Much of this site's helical surface is made of glutamines and charged side chains, with only a few hydrophobic residues among them. Such groups are well served by water, and a binder has to repay the cost of stripping that water away. The target was a spore coat protein from Desulfuribacillus, and the binder an antibody Fv. Every structure and binding outcome here was predicted from a modelled interface, not measured.

Target: MSNMSPMKQMTLSEKDLMYINDELNTELLMVKRYHEAAQQVTDQELQHAFRQACDMHQRHYQTILSHLQGMSQGQMQ

Starting Fv: VH: EVQLVESGGGLVQPGGSLRLSCVASGFTFSNNNSNWVRQAPGKGLEWLSYIFLVEDITYYADSVKGRFTISRDNAKNSMYLQMNSLRAEDTAVYYCVRTANQIELGGPNSSLLSWGQGTLVTVSS VL: DIVMTQSPLSLPVTPGEPASISCRSSQSLLEDGYNFLDWYLQKPGQSPQLLIYLASNLASGVPDRFSGSGSGTDFTLKISRVEAEDVGVYYCMQSYYGRTFGQGTRLEIK

Backbone model:
């Protein structure tokens, strides 16, 4: 406990916000790419796999966003 | 408190069109995925469509694909279902439904957490 | 589409006695250790409400007399002691690929 830096005290730095924003953008890119891929393929097994991957990234995006919104409402950790 | 209020139901002739609206309070459509579900009188539930919270990534049940279009207007905190080429079998109560997020429910759920009261669409000559 | 088959479709129960509802899917709903199966209750005159998500997790505010079990293609909802407020239609729903509801099971007090 005594060796914790100010950056470890659950205060979001500008650098932390840049990393979180990068992760949100990465997840959204994956959503778009898998959605487009699922619309373009005719093989039903590939279409299913791409839609499932798309759904997984949608859930992950929503989770990160909800966590960030919880931080901005006064519980920055 | 989360509330969803559907409107725009009514009587329409086969082949006609109708636009349903859903206004949200207690949350924003930009924070949760949203769905339309219908229930024909005396029958079970049928999922129809879904829209992702940020982009217009949409999915449709085969029964309505090509005829129905889901959309969202974040400025009005509203979601819509445009229904074209209506048939008698489209007669149902239509529900606006909010998908849970990962903080509300754990795991990789996509559960239908919040439901509106429904609006009745009757397709009849 | 993944077909969801419920049994029984009608379930008369004596108050205080257990009840069990079966749901079977045409394909496995298991992915990465999770079963993508929910249970919903529609009480008379009301909109549906979530009871159980990911096969076995109780939604907030749901009494612990409700439980869900099963994996893959076979799932069960159990009520340990049926109460009058449990009357309604129970639906299973898969969310593994698209979304499909079962036909519903009408639970009634006899």
């Amino acid at each position: 406990m005594s060796n914790m830096s100010p950056m470890k005290q659950m205060t979001l730095s500008e650098k932390d916000l840049m990393y979180i924003n990068d992760e949100l953008n990465t997840e959204l890119l994956m959503v778009k790419r898998y959605h487009e891929a699922a619309q373009q393929v005719t093989d039903q097994e590939l279409q299913h796999a791409f839609r499932q991957a798309c759904d997984m990234h949608q859930r992950h995006y929503q989770t990160i966003l909800s966590h960030l919104q919880g931080m901005s409402q006064g519980q920055m950790q | 408190e989360v509330q969803l209020v559907e409107s725009g139901g009514g009587l329409v002739q086969p082949g006609g069109s109708l636009r349903l609206s859903c206004v949200a309070s207690g949350f924003t459509f930009s924070n949760n995925n949203s769905n339309w579900v219908r229930q024909a009188p005396g029958k079970g539930l049928e999922w129809l469509s879904y829209i992702f919270l940020v982009e217009d990534i949409t999915y449709y049940a085969d029964s309505v694909k090509g005829r129905f279009t889901i959309s969202r207007d974040n400025a009005k905190n509203s979601m819509y279902l445009q229904m074209n080429s209506l048939r008698a079998e489209d007669t149902a109560v239509y529900y606006c439904v909010r998908t849970a997020n990962q903080i509300e429910l754990g795991g990789p759920n996509s559960s239908l957490l919040s439901w509106g009261q429904g609006t009745l669409v009757t397709v009849s000559s | 589409d993944i077909v969801m088959t419920q049994s029984p479709l009608s379930l008369p129960v004596t108050p205080g006695e257990p009840a069990s509802i079966s749901c079977r899917s045409s394909q496995s709903l298991l992915e990465d250790g999770y079963n993508f199966l929910d249970w919903y209750l529609q009480k008379p005159g009301q909109s549906p409400q979530l009871l159980i998500y990911l096969a076995s997790n109780l939604a907030s505010g749901v009494p612990d007399r409700f439980s869900g079990s099963g994996s893959g293609t076979d799932f069960t909802l159990k009520i340990s002691r049926v109460e009058a407020e449990d009357v309604g239609v129970y639906y299973c729903m898969q969310s593994y690929y698209g979304r499909t509801f079962g036909q519903g099971t009408r639970l009634e007090i006899k």

Binder residues carry H: (heavy) or L: (light) and are numbered sequentially along each chain; unprefixed residues are the target's. Each trial modified the best design so far, called the reference. The starting Fv could not be placed reliably on the target.

## Trial 1: Three loops

For H:S30A, H:N109D and L:Y97F, the predicted call was no difference. H:D109 lay against Q62 and L:F97 against H48, R51 and Q52, while H:A30 found no steady partner. These contacts brought no evident advantage, and the reference stood.

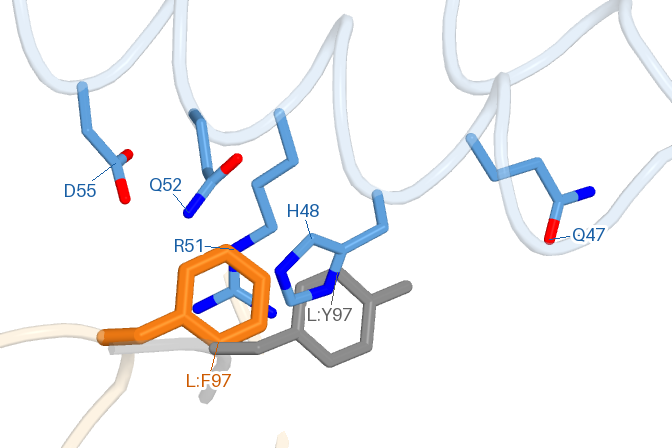
L:Y97F near H48, R51 and Q52, with the old side chain gray, the new one orange and target residues blue. These views use one predicted model apiece and draw its polar contacts as dashes; the text counts only contacts that most of the models share.

## Trial 2: CDR-H2 aromatics

With H:Y50K, H:F52Y and L:G98A, the predicted result was a loss of binding. Neither design had a dependable pose, so contacts could not explain it.

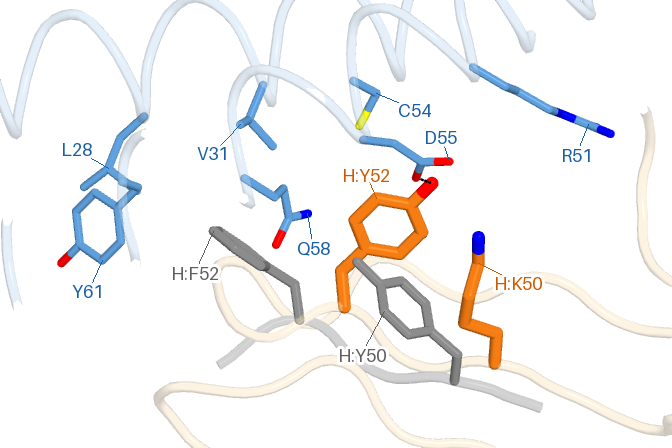
H:F52Y and H:Y50K with V31, D55, Q58 and Y61.

## Trial 3: Phenylalanine to methionine

The computed outcome of H:F52M was weaker binding. A flexible chain may have been a poor substitute for a rigid ring, though the placement remained uncertain.

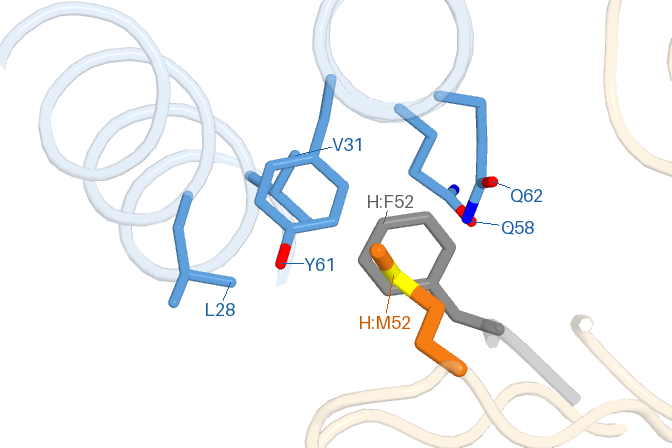
H:F52M with L28, V31, Q58 and Y61.

## Trial 4: Larger side chains

Together, H:N32K, H:T58Q and H:P108W were predicted to reduce affinity. Again no reliable complex emerged to show why.

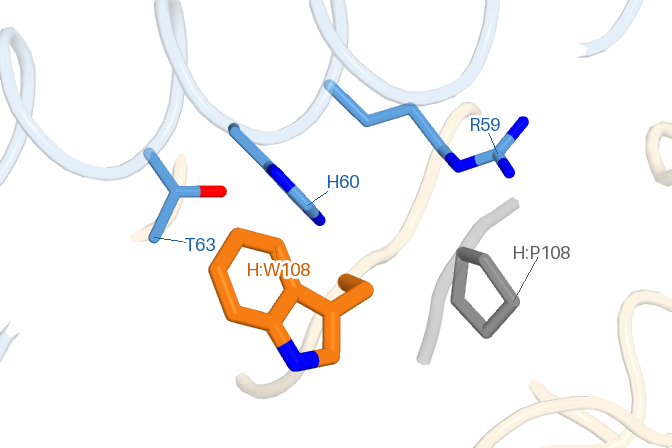
H:P108W with R59, H60 and T63.

## Trial 5: Lysine in CDR-H3

The modelled verdict on H:S110K was strongly beneficial, and it became the reference. The Fv now took a definite pose, with H:K110 forming a salt bridge to D55. Lysine has the reach and positive charge that serine lacks, and this pairing probably fixed the binder's position along the helix.

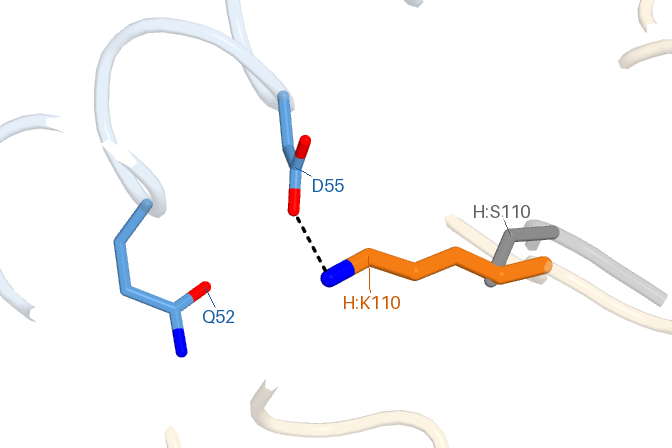
H:S110K with Q52 and D55.

## Trial 6: Alanine, arginine and proline

Relative to the reference, H:N33A, H:I103R and L:Y96P seemed to leave predicted binding unaffected, and were not kept. H:R103 retained isoleucine's contact with S66, though not S2. The backbone hydrogen bond from L:96 to Q52 disappeared, as did the bond from H:Y59 to D55, but L:E31 gained one to H48, perhaps compensating.

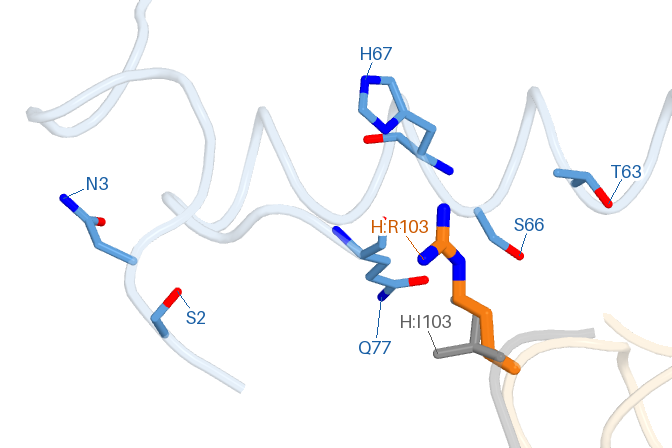
H:I103R with S2, T63, S66 and H67.

## Trial 7: Smaller side chains

For H:Y59G, H:Q102A and L:Y97S, the predicted call was worse. H:Y59 had rested against H35 and R51 and hydrogen-bonded to D55 and Q58; glycine did none of this. L:S97 gave up the tyrosine's packing against H48, whereas H:A102 still reached R59. Removing the two rings was the likeliest cost.

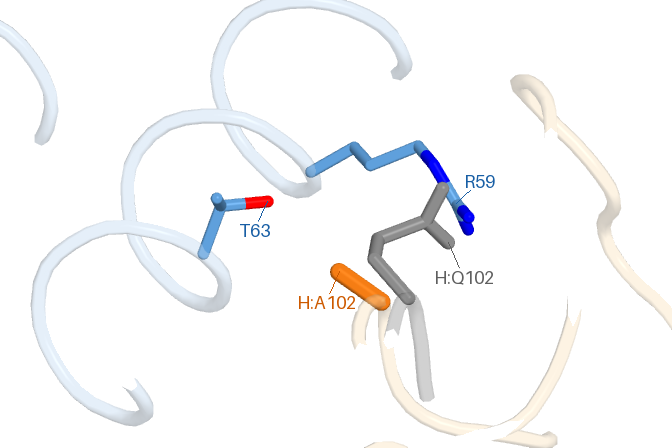
H:Q102A with R59 and T63.

## Trial 8: Arginine in CDR-H2

Taking on H:I57R, H:P108V and L:G98Q brought a large predicted loss of binding. H:I57 had lain against V31 and H35, and H:P108 against R59; now the pose itself was uncertain. Arginine may have been unwelcome on a partly hydrophobic patch near K32, but its effect was not isolated.

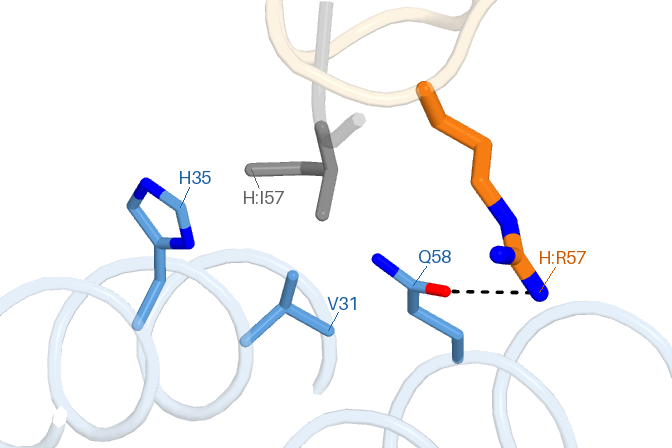
H:I57R with V31, H35 and Q58.

## Trial 9: Leucine to threonine

The outcome of H:L53T alone was a large loss of computed binding. Leucine had spanned Y61 and Q62, whereas the shorter, more polar threonine reached only Q62. The backbone hydrogen bond from H:N31 to Q62 also went, and new bonds elsewhere did not compensate. Leucine probably both covered Y61 and seated the neighbouring loop.

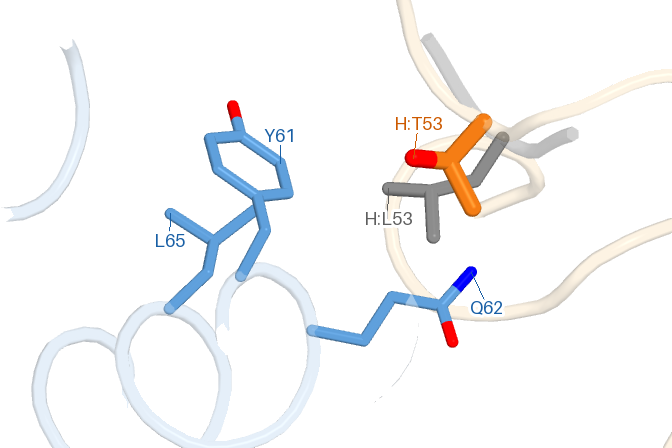
H:L53T with Y61, Q62 and L65.

## Trial 10: Two heavy-chain tyrosines

The H:N33D, H:Y50W and H:Y59V variant was predicted to reduce affinity sharply, and had no settled pose. Both tyrosines had hydrogen-bonded to Q58. Neither replacement has a hydroxyl, which plausibly mattered, although the added charge at H:33 could also have contributed.

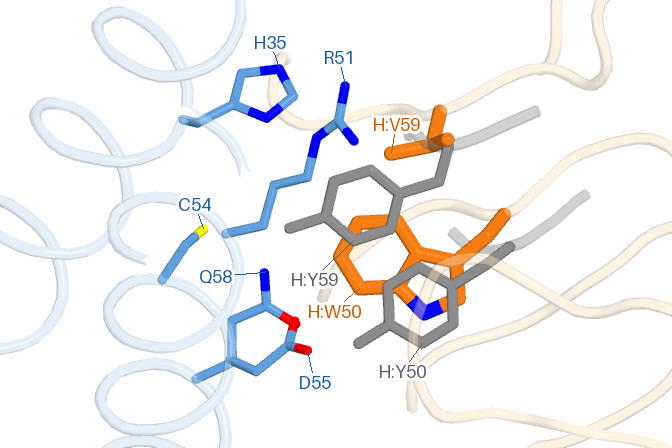
H:Y59V and H:Y50W with H35, R51, D55 and Q58.

## Trial 11: Added hydrophobic bulk

The modelled verdict on H:F52W, H:V54L and H:N101L was strongly detrimental. The enlarged CDR-H2 residues kept their partners, and tryptophan added L28. However, H:L101 lost asparagine's contact with Q62, and the salt bridge from H:E55 to K32 broke. Extra nonpolar surface apparently could not replace those polar partnerships.

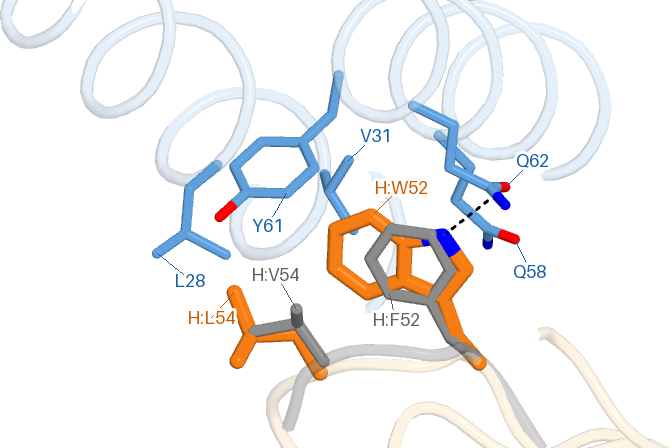
H:F52W and H:V54L with L28, V31, Q58 and Y61.

## Trial 12: Histidine in CDR-H3

Against the reference, H:A100G, H:K110H and L:G98S seemed to strongly disfavor the modelled complex. H:A100 and L:G98 had only grazed the target, so suspicion fell on H:110. Histidine, shorter than lysine and mostly neutral, would pair poorly with D55; as in the serine-bearing start, the pose was unresolved.

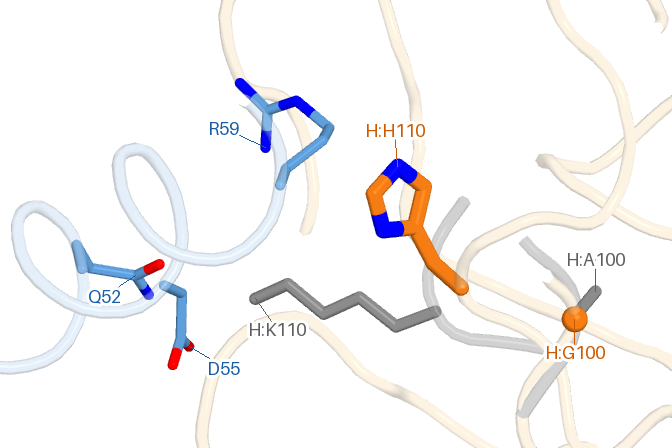
H:K110H and H:A100G, laid onto the earlier design's pose, with Q52, D55 and R59.

## Trial 13: Two amides and an acid

For H:S30N, L:D32E and L:Y96N, the predicted call was better, and all three entered the reference. L:Y96 had bonded to Q52 through its backbone; asparagine engaged it with a side-chain amide, a natural match for glutamine. L:E31 also gained a hydrogen bond to H48, though that had appeared in trials 6 and 7 without net benefit. H:N30 only brushed L65 and L:E32 had no steady contact, making L:N96 a plausible but unproven cause.

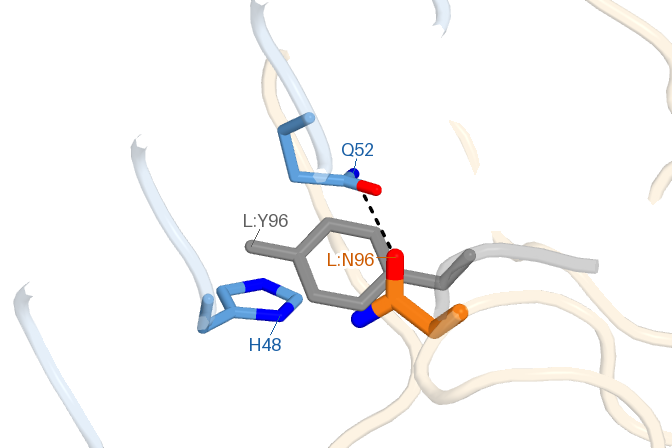
L:Y96N with H48 and Q52.

## Trial 14: CDR-H1 and CDR-H2

With H:N32S, H:N33H and H:E55L, the expected result was a large loss of binding. H:L55 reached L28 and V31 but forfeited glutamate's salt bridge to K32. H:H33 gained a hydrogen bond to Q62, while H:L53 came away from Y61 and Q62. Either loss could have been responsible.

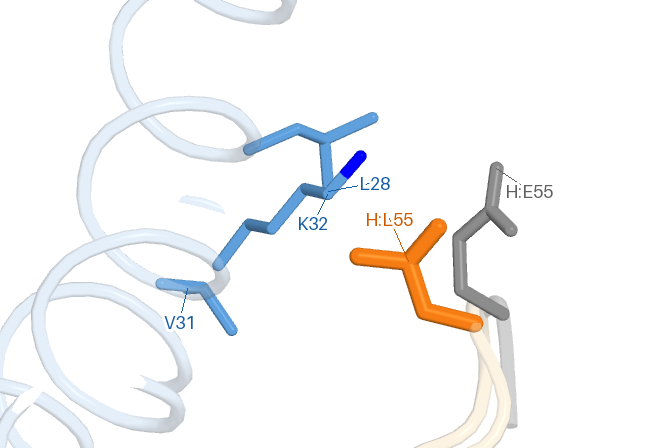
H:E55L with L28, V31 and K32.

## Trial 15: Phenylalanine, serine and leucine

The computed outcome of H:Y50F, H:T58S and H:P108L was much weaker binding, with no trustworthy pose. Phenylalanine lacked the hydroxyl that had bonded to Q58, and replacing the proline beside R59 may have loosened CDR-H3. The effects could not be separated.

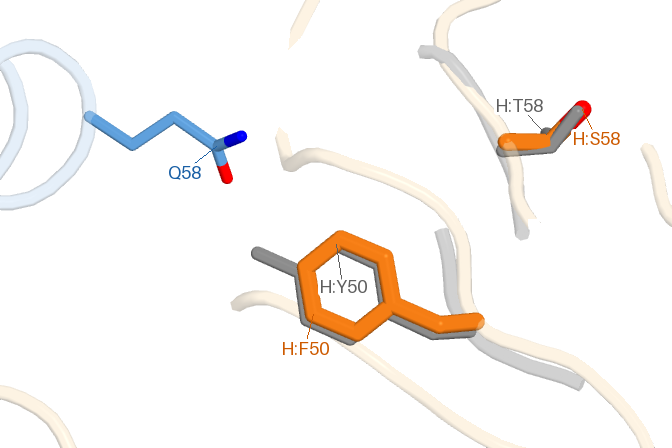
H:Y50F and H:T58S with Q58.

## Trial 16: Lysine in CDR-H2

Combined, H:Y50K, H:Q102M and L:Y97L were predicted to reduce affinity greatly. Locally they looked reasonable: H:K50 kept a bond to Q58 and added a salt bridge to D55, while H:M102 and L:L97 retained R59 and H48, respectively. But H:K110 now sat near the like-charged R59, and L:E31 lost its bond to H48. Crowded positive charge was one possible explanation.

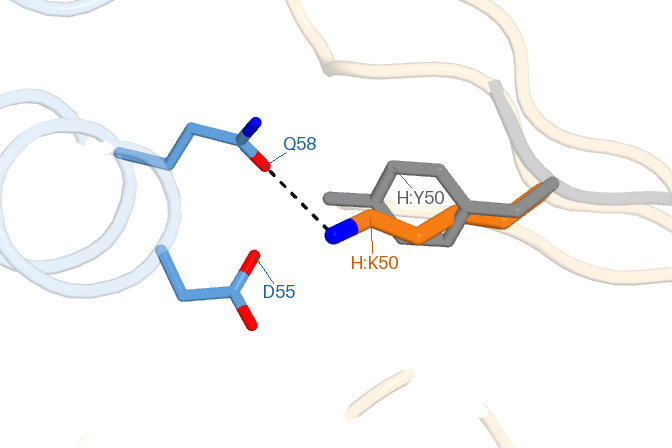
H:Y50K with D55 and Q58.

## Trial 17: Threonine in a new background

Relative to the updated reference, H:L53T again seemed to disfavor the predicted complex, plainly though less severely. Threonine lost Y61 and scarcely met Q62, and the H:N31 backbone bond to Q62 vanished once more, supporting the earlier reading.

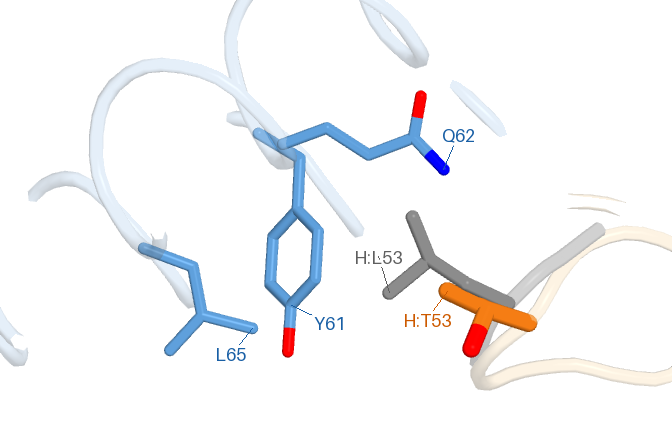
H:L53T with Y61, Q62 and L65.

## Trial 18: CDR-H1 and CDR-H3

The modelled verdict on H:T28N, H:S34M and H:Q102N was beneficial, and all three were kept. H:N28 hydrogen-bonded to Q69, where threonine had made no lasting contact. H:M34 stayed off the target, and H:N102 drew back from R59. Elsewhere, H:N31 gained L65 and a bond to S66, and H:D56 formed a salt bridge with K32. Closer engagement of CDR-H1 probably helped, though no single substitution could be credited.

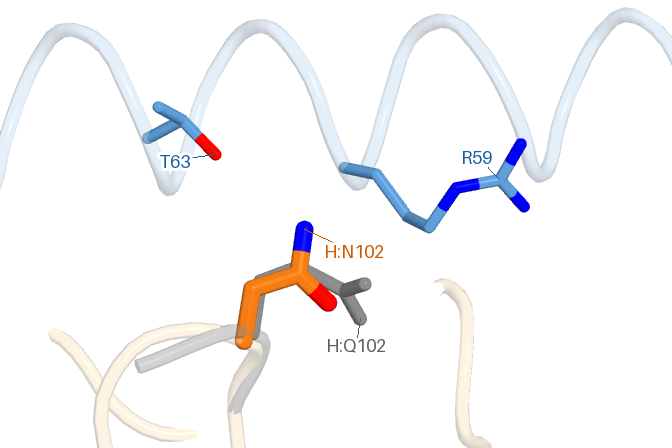
H:Q102N with R59 and T63.

## What the target wants

The best design carried H:T28N, H:S30N, H:S34M, H:Q102N, H:S110K, L:D32E and L:Y96N. It had a confidently modelled interface and was predicted to bind far better than the start.

Final Fv: VH: EVQLVESGGGLVQPGGSLRLSCVASGFNFNNNNMNWVRQAPGKGLEWLSYIFLVEDITYYADSVKGRFTISRDNAKNSMYLQMNSLRAEDTAVYYCVRTANNIELGGPNKSLLSWGQGTLVTVSS VL: DIVMTQSPLSLPVTPGEPASISCRSSQSLLEEGYNFLDWYLQKPGQSPQLLIYLASNLASGVPDRFSGSGSGTDFTLKISRVEAEDVGVYYCMQSNYGRTFGQGTRLEIK

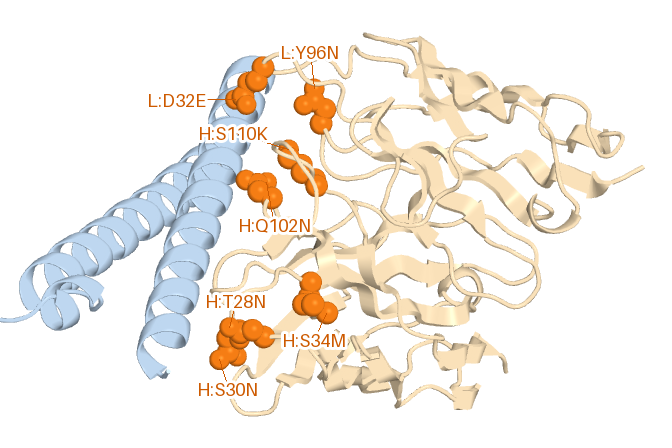
The final complex, with the target pale blue, the binder pale orange and side chains differing from the start as orange spheres.

The predictions most clearly favored lysine at H:110, opposite D55, and leucine at H:53, across Y61 and Q62; both were tested by single substitutions. Beside the leucine, H:F52, H:V54 and H:I57 covered the patch formed by L28, V31, H35 and Y61.

Less directly, they favored polar partners around that patch: tyrosines at H:50 and H:59 for Q58, and asparagines at H:28, H:31 and L:96 for Q69, S66 and Q52. In the final model, the acids H:D56 and L:E32 paired with K32 and R59, while H:P108 rested on R59 and L:Y97 on H48.

The predictions argued against shortening H:L53. With the caution due to grouped substitutions, they also disfavored removing the partners of D55, K32 or Q58, replacing H:P108, and adding bulk or positive charge to CDR-H2.